# A nanobody against dynein light chain roadblock

A phenylalanine sits in a loop of dynein light chain roadblock, an accessory subunit of the dynein motor, and several side chains of the starting nanobody gather around it. Beside it lie hydrophobic strand residues, a helix and a pair of arginines.

Target sequence: MVDVDETIKRIQSQKGVLGVLIMDVCGRPIRSTFDDESTAQYADRLHELCEKSRNVVKDLDQTNDLSFLRMRTKNNEIIIAPDRDYLIAVVSNKST

Starting nanobody: EVQLVESGGGLVQAGGSLRLSCVASGITLENHLLAWYRQPPGNERDWVATIYIILGNYADSVKGRFTVSRDNAKNTLYLQMNSLEPEDTATYYCWDDDNRIWGQGTLVTVSS

This is the structural model for those sequences.
């Protein structure tokens, strides 16, 4: 689909979104709104976190799976949306 | 005070379709992480689908048949349910993760 470029534009246009990173299942960046250095660091760390989180969910209940990972930090939120073929990370301002 | 009100449930034959709506009042749903859950009779509430912005994720039992979507202008979350099976019979609830509130539910009954 159209889809990766259109998807990143639609997400980035939402109020409060600071950046969007789309990775393949191996954690390699496909599209990013961050600079190259940040893209590499985010891709490496967020892919590792997502895989470990998926494993934890499966270890606790083999019939379960990770749907979304939501992290709230002092300054922002990071939402990781695993998709079948991609991993999408969105960094946003805290809502409210 | 924030309320979520589901509608669109009813009796439908197997193989049929329904579209559920969840309308929020007292708050704007834009950019909230929203979900649908369902509670089959006599069972615990099960996750169905989650949406963030345009990114949807689904339980394995409904993938390919159900689609979650939103309309920010109408402050409404939707669940399109196609190819319904008797096992889909449940009360369906919407969930706003940002505000930690449930709707009151809408009953879907799928007959064979």
């Amino acid at each position: 689909m159209v889809d990766v470029d259109e998807t990143i534009k639609r997400i980035q246009s939402q109020k409060g979104v600071l950046g969007v990173l789309i990775m393949d299942v191996c954690g390699r960046p496909i599209r990013s709104t961050f600079d190259d250095e940040s893209t590499a660091q985010y891709a490496d760390r967020l892919h590792e976190l997502c895989e470990k989180s998926r494993n934890v969910v499966k270890d606790l209940d083999q019939t379960n799976d990770l749907s979304f990972l939501r992290m709230r930090t002092k300054n922002n939120e990071i939402i990781i949306a695993p998709d079948r073929d991609y991993l999408i990370a969105v960094v946003s301002n805290k809502s409210t | 005070e924030v309320q979520l009100v589901e509608s669109g449930g009813g009796l439908v034959q197997a193989g049929g379709s329904l579209r559920l709506s969840c309308v929020a009042s007292g708050i704007t749903l834009e950019n909230h992480l929203l979900a649908w859950y369902r509670q089959p009779p006599g069972n615990e509430r099960d996750w169905v689908a989650t949406i963030y912005i345009i990114l949807g994720n689904y339980a394995d039992s409904v993938k390919g048949r159900f689609t979650v979507s939103r309309d920010n202008a109408k402050n409404t979350l939707y669940l399109q349910m196609n190819s319904l099976e008797p096992e889909d019979t449940a009360t369906y609830y919407c969930w706003d993760d940002d505000n930690r509130i449930w709707g009151q539910g809408t009953l879907v009954t799928v007959s064979s």

The structures here are modeled, so every effect on binding is a prediction rather than a measurement. Numbering runs sequentially along each chain and follows no antibody scheme.

The phenylalanine is the target's F68. The binder's CDR2 covers it and the neighboring helix and strands, while D97 and D98 of CDR3 pair with the target's R70. All mutations are in the binder, and each mutant is built from and compared with the working design, the best so far.

## L33V/N57E

L33 in CDR1 rests against the target's F68 and R70. N57 in CDR2 touches the target's S67 and F68 and hydrogen-bonds to the S67 backbone.

The predicted effect of L33V/N57E on affinity is severely detrimental. No reliable binding mode emerges. Valine may fall short of F68, and glutamate may be a poor partner for backbone carbonyls, but the two effects cannot be separated.

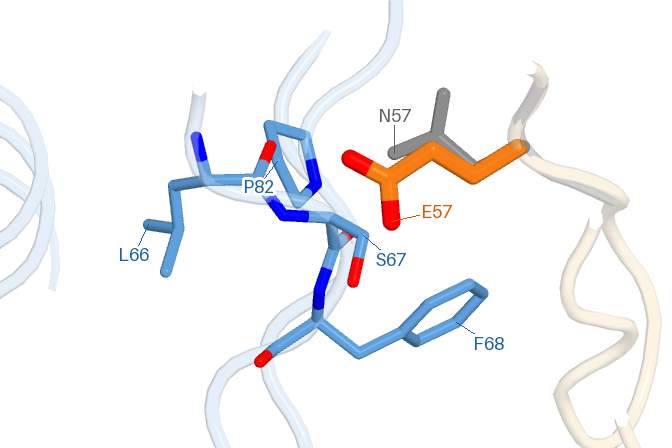
N57E, with the mutant laid onto the earlier pose near target L66, S67, F68 and P82; in close-ups the old side chain is gray, the new one orange and the target blue. Only one of the repeated predictions is pictured each time, with dashes for its possible hydrogen bonds; the text follows the consensus of the predictions, so the two can differ.

## L55W/D98T

L55 in CDR2 sits among the target's I11, F68, A81 and I88. D98 forms a salt bridge with the target's R70 and a hydrogen bond to S95.

The predicted verdict on this mutant is a badly impaired binder, with no dependable placement on the target. Tryptophan may crowd the leucine's pocket, and threonine gives up the charge facing R70. Either could be enough.

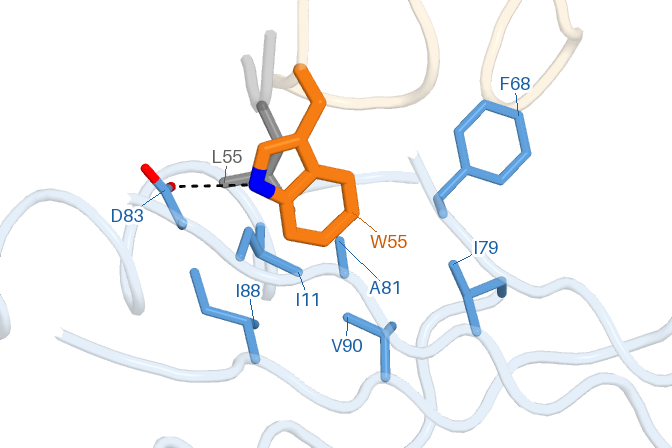
L55W with target I11, F68, I79, A81, D83, I88 and V90.

## Y52N

Y52 in CDR2 lies against the target's F68, I79 and V90.

Against the working design, Y52N is computed to be far worse, and its position on the target becomes uncertain. A small polar amide probably cannot replace an aromatic ring on this hydrophobic patch.

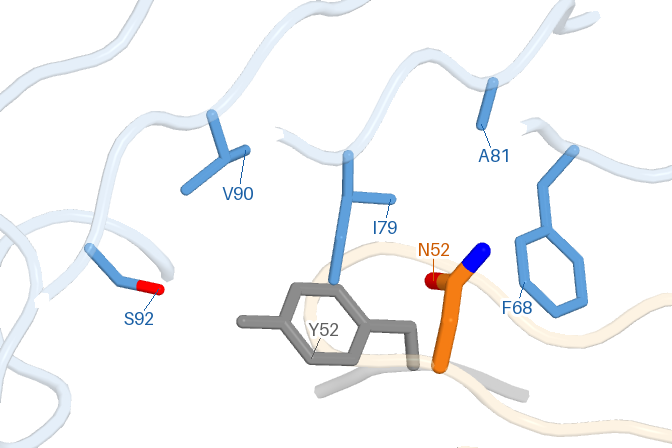
Y52N with target F68, I79, A81, V90 and S92.

## T50N/Y52T/I53V/D98E

In CDR2, T50 touches the target's F68, Y52 covers F68, I79 and V90, and I53 meets I11 and Q14. D98 engages the target's R70 and S95.

Engineered into the working design, these mutations are predicted to loosen binding greatly. The complex has no trustworthy model. Losing the ring at 52 is a plausible cause, given Y52N, though the other changes may contribute.

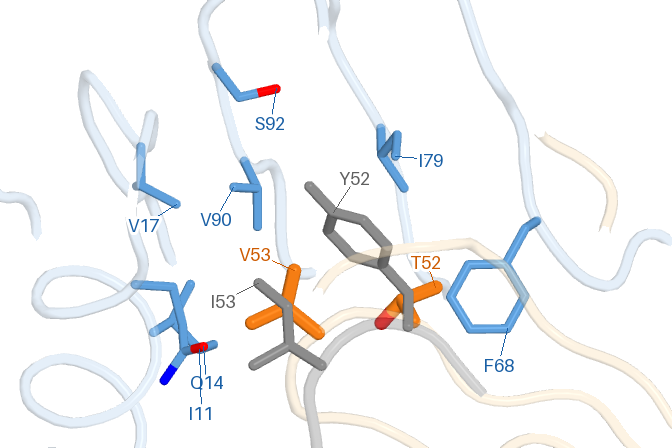
Y52T and I53V, laid onto the earlier pose, with target I11, Q14, V17, F68, I79, V90 and S92.

## L55I

L55 occupies the pocket lined by the target's I11, F68, A81 and I88.

With L55I, predicted affinity is about level with the working design. Isoleucine reaches the same residues, although the binder's D98 loses its hydrogen bond to target S95. The pocket seems to accept either branching pattern at this size. The working design keeps leucine.

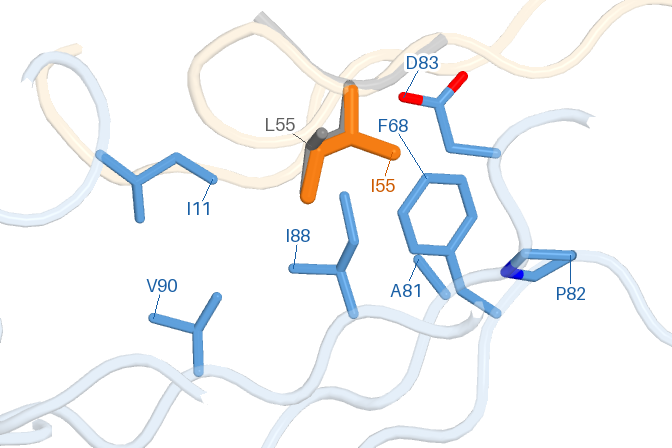
L55I with target I11, F68, A81, P82, D83, I88 and V90.

## N31D/Y52Q/I53N/N57Y

N31 in CDR1 hydrogen-bonds to the backbone of the target's K15, and N57 to that of S67. Y52 and I53 lie on the target's F68, I79 and V90, and I11 and Q14, respectively.

The expected effect on affinity is strongly detrimental, and no convincing pose is found. Polar amides at 52 and 53 likely strip away hydrophobic contact, but no single mutation can be blamed.

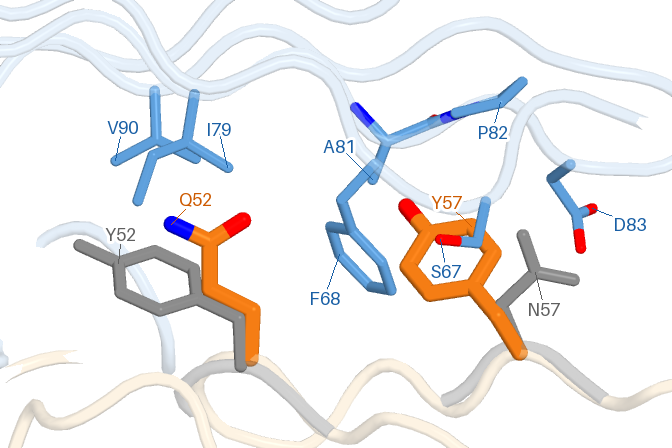
Y52Q and N57Y, laid onto the earlier pose, with target S67, F68, I79, A81, P82, D83 and V90.

## N31G/N57Q

N31 bonds to the target's K15 backbone. N57 bonds to the S67 backbone and leans on S67 and F68.

The predicted verdict is an improved binder, and N31G/N57Q becomes the working design. Q57 hydrogen-bonds to the backbones of both S67 and P82 on the target. G31 only grazes target Q14, but the binder's E30 now hydrogen-bonds to that residue, while L55 loses target A81. Glutamine's reach and glycine's flexibility may each help, and the credit stays shared.

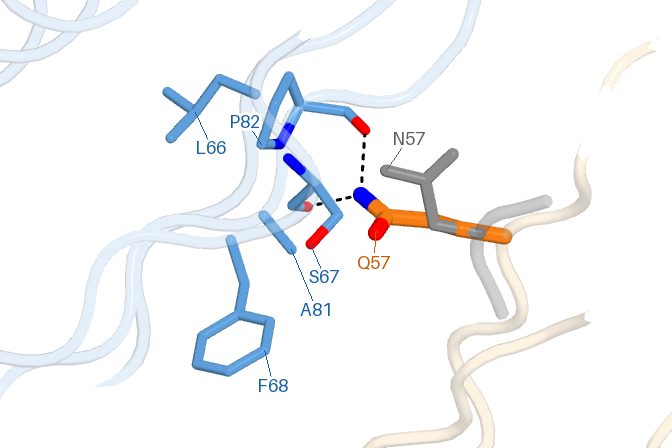
N57Q with target L66, S67, F68, A81 and P82.

## Y52F

In the new working design, Y52 contacts the target's I79 and V90.

Compared with that design, Y52F is predicted to bind worse. F52 keeps both contacts and adds target F68, and the binder's Q57 gains a hydrogen bond to S67, while I54 loses target I11. The contacts do not clearly explain the decline: the hydroxyl seems useful, yet it has no evident partner.

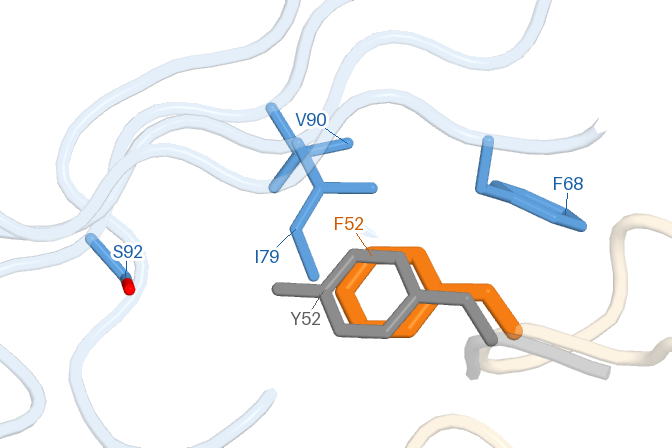
Y52F with target F68, I79, V90 and S92.

## D98G

D98 pairs with the target's R70 and also lies near the like-charged E77.

Introducing D98G is predicted to loosen binding drastically, leaving no well-defined complex. The salt bridge probably outweighs any repulsion from E77, and glycine may also make CDR3 too flexible.

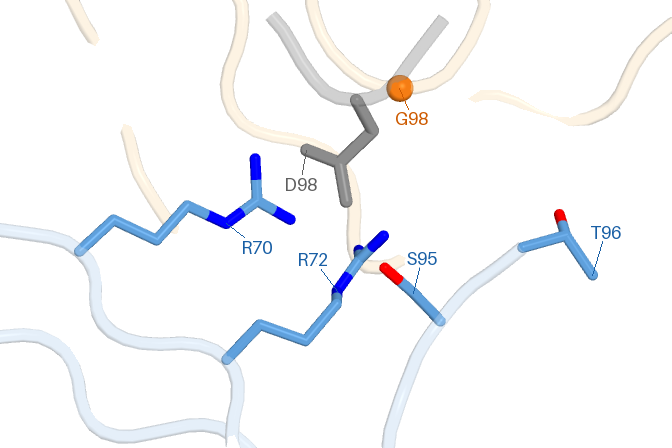
D98G with target R70, R72, S95 and T96.

## Y52W/Q57R

Y52 rests on the target's I79 and V90. Q57 touches target S67 and bonds to the S67 and P82 backbones.

Predicted affinity for Y52W/Q57R is diminished versus the working design. W52 covers the target's F68, I79 and V90. R57 lies along S67 and F68 and keeps only the P82 backbone bond, while the binder's L55 loses target I11. The bulkier pair may nudge CDR2 out of place, though neither mutation is tested alone.

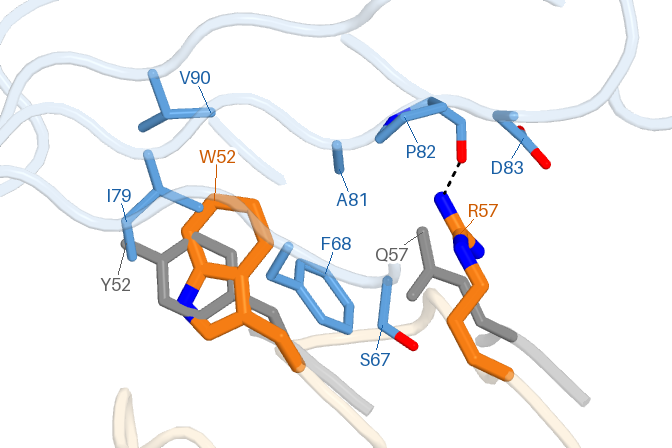
Q57R and Y52W with target S67, F68, I79, A81, P82, D83 and V90.

## Q57K

Q57 bridges the backbones of the target's S67 and P82.

The computed effect of Q57K on affinity is beneficial, and this mutant becomes the working design. K57 gives up the S67 bond, keeps the one to P82 and lies against S67 and F68. Its methylenes likely cover the ring while its amine reaches the carbonyl. Arginine makes the same contacts, so the preceding decline may stem from W52 or from arginine's broader tip.

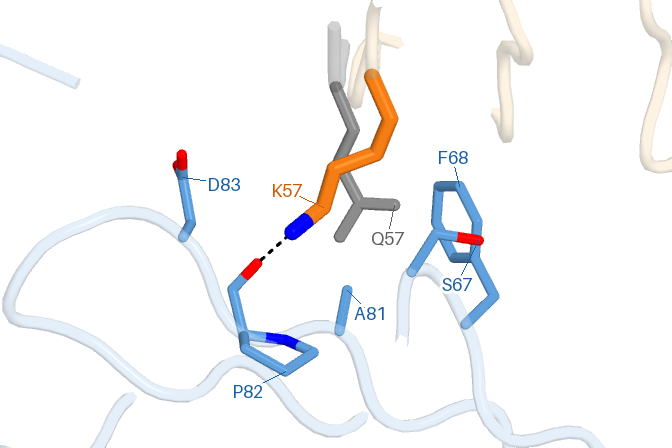
Q57K with target S67, F68, A81, P82 and D83.

## H32S/Y52F/I53S/L55P

H32 in CDR1 has no consistent target contact. Y52 touches the target's F68, I79 and V90, I53 touches I11 and Q14, and L55 touches I11, F68 and I88.

The predicted verdict is a severely impaired binder, without a credible pose. Y52F is already unfavorable alone; serine at 53 and proline at 55 probably remove hydrophobic surface as well, and proline may distort the loop.

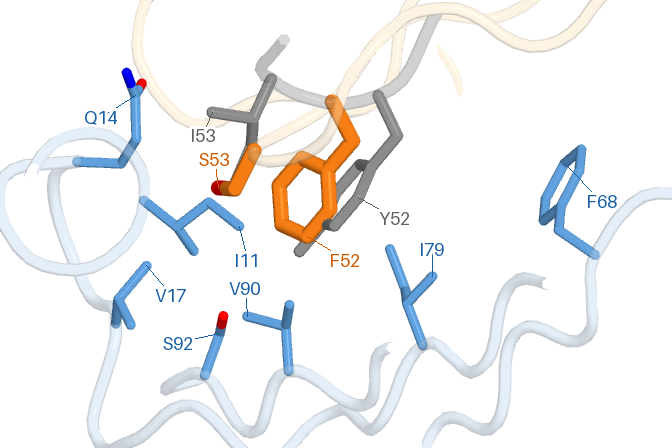
Y52F and I53S with target I11, Q14, V17, F68, I79, V90 and S92.

## L33V/L55V

L33 and L55 both contact the target's F68, and L55 also reaches I11 and I88.

Next to the working design, this mutant is modeled as much worse and finds no settled position. Both side chains lose a carbon, which may leave gaps around F68. L33V has now appeared in two poor mutants, but never alone.

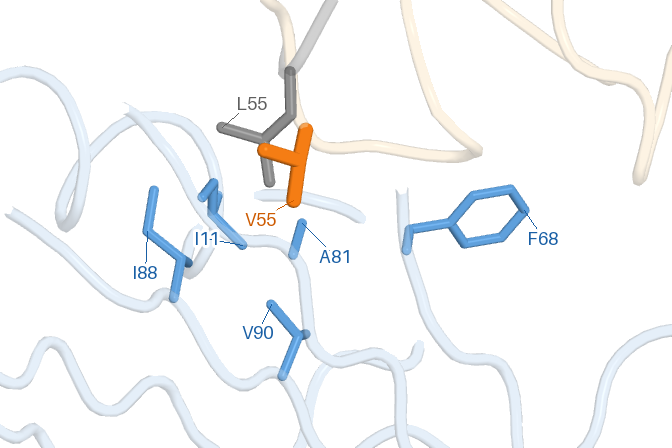
L55V with target I11, F68, A81, I88 and V90.

## I54L

I54 in CDR2 lies along the target's helix at T7, R10 and I11.

Built into the working design, I54L is expected to loosen binding. Leucine keeps R10 and I11 but loses T7, and the binder's E30 no longer bonds to target Q14. Isoleucine's branch close to the backbone seems to fit this helix better.

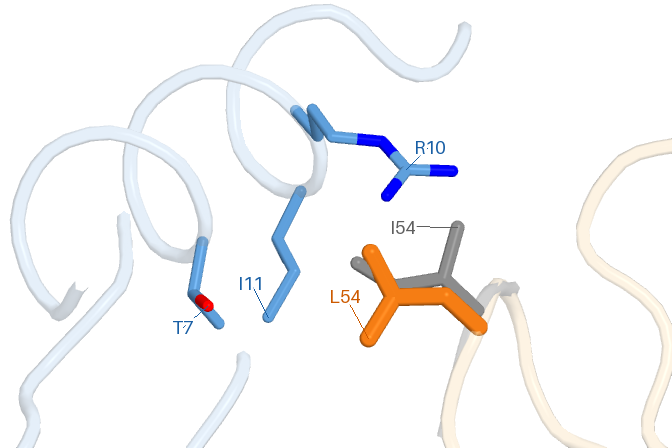
I54L with target T7, R10 and I11.

## L55A

L55 sits between the target's I11, F68 and I88.

With L55A, predicted affinity falls far below the working design. The binder shifts, and A55 merely brushes target D83. I53 leaves target Q14 for I88, and I54 loses R10 and I11. Emptying the pocket apparently unseats CDR2, suggesting that position 55 anchors the loop.

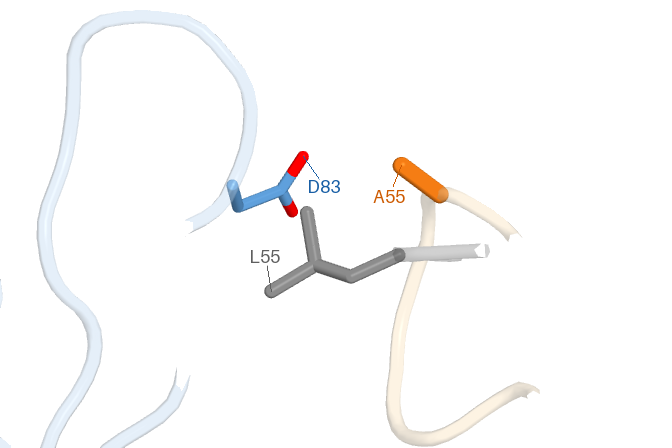
L55A with target D83, the old binder laid onto the new pose.

## E30D/L33M/L55I/N99T

E30 in CDR1 hydrogen-bonds to the target's Q14. L33 touches target F68, and L55 touches I11, F68 and I88. N99 in CDR3 makes no lasting target contact.

The predicted effect on affinity is beneficial, and all four mutations are kept. D30 holds the Q14 bond, M33 extends across the target's F68, R70 and I79, and I55 adds A81. T99 has no regular partner. L55I alone was neutral in the starting design, so methionine's reach is a tempting explanation, but no mutant isolates it.

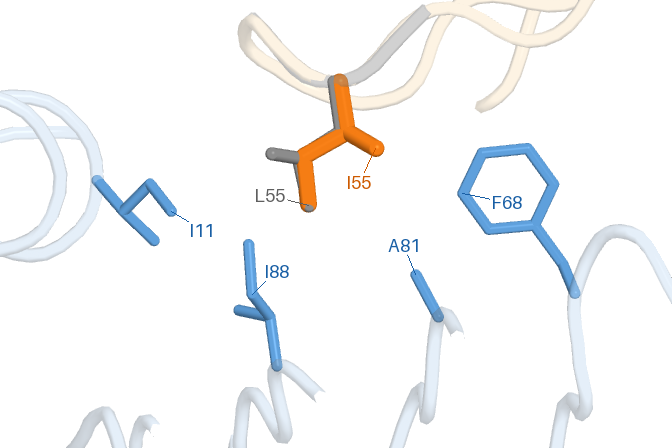
L55I with target I11, F68, A81 and I88.

## The resulting design

The best design overall carries E30D/N31G/L33M/L55I/N57K/N99T. It is predicted to bind far better than the start, with a confidently modeled interface.

Final sequence: EVQLVESGGGLVQAGGSLRLSCVASGITLDGHMLAWYRQPPGNERDWVATIYIIIGKYADSVKGRFTVSRDNAKNTLYLQMNSLEPEDTATYYCWDDDTRIWGQGTLVTVSS

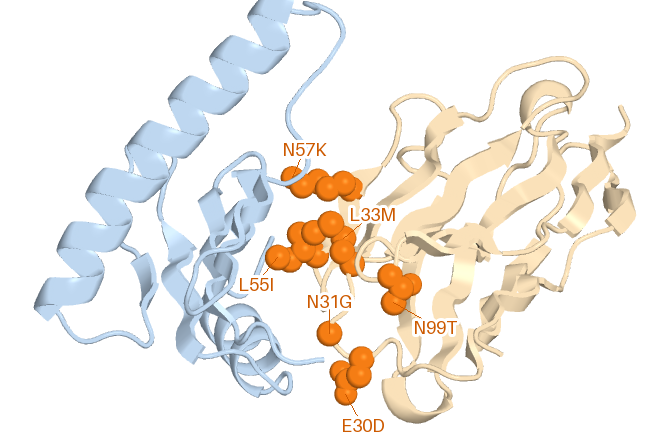
The whole final complex, with the target pale blue, the binder pale orange and the side chains that differ from the start as orange spheres.

## What this target wants

The predictions favor a close hydrophobic fit from CDR2. Binder Y52 covers the target's F68, I79 and V90, and leucine or isoleucine at 55 fills the pocket of I11, F68, A81 and I88. Isoleucines at 53 and 54 meet the target's helix. T50 and M33 complete the cover on F68, though neither is tested alone.

At the edges, the models prefer lysine at binder 57, lying over target F68 and bonding to the P82 backbone. Binder D97 and D98 supply negative charge for the target's R70, with D98 also reaching R72. Binder D30 and framework N72 hydrogen-bond to target Q14.

The predictions argue against replacing Y52, even with phenylalanine, and against alanine at 55, leucine at 54 or glycine at 98. Valine at 33, polar residues at 53, and tryptophan, proline or valine at 55 also look unfavorable, although that evidence comes only from combined mutations.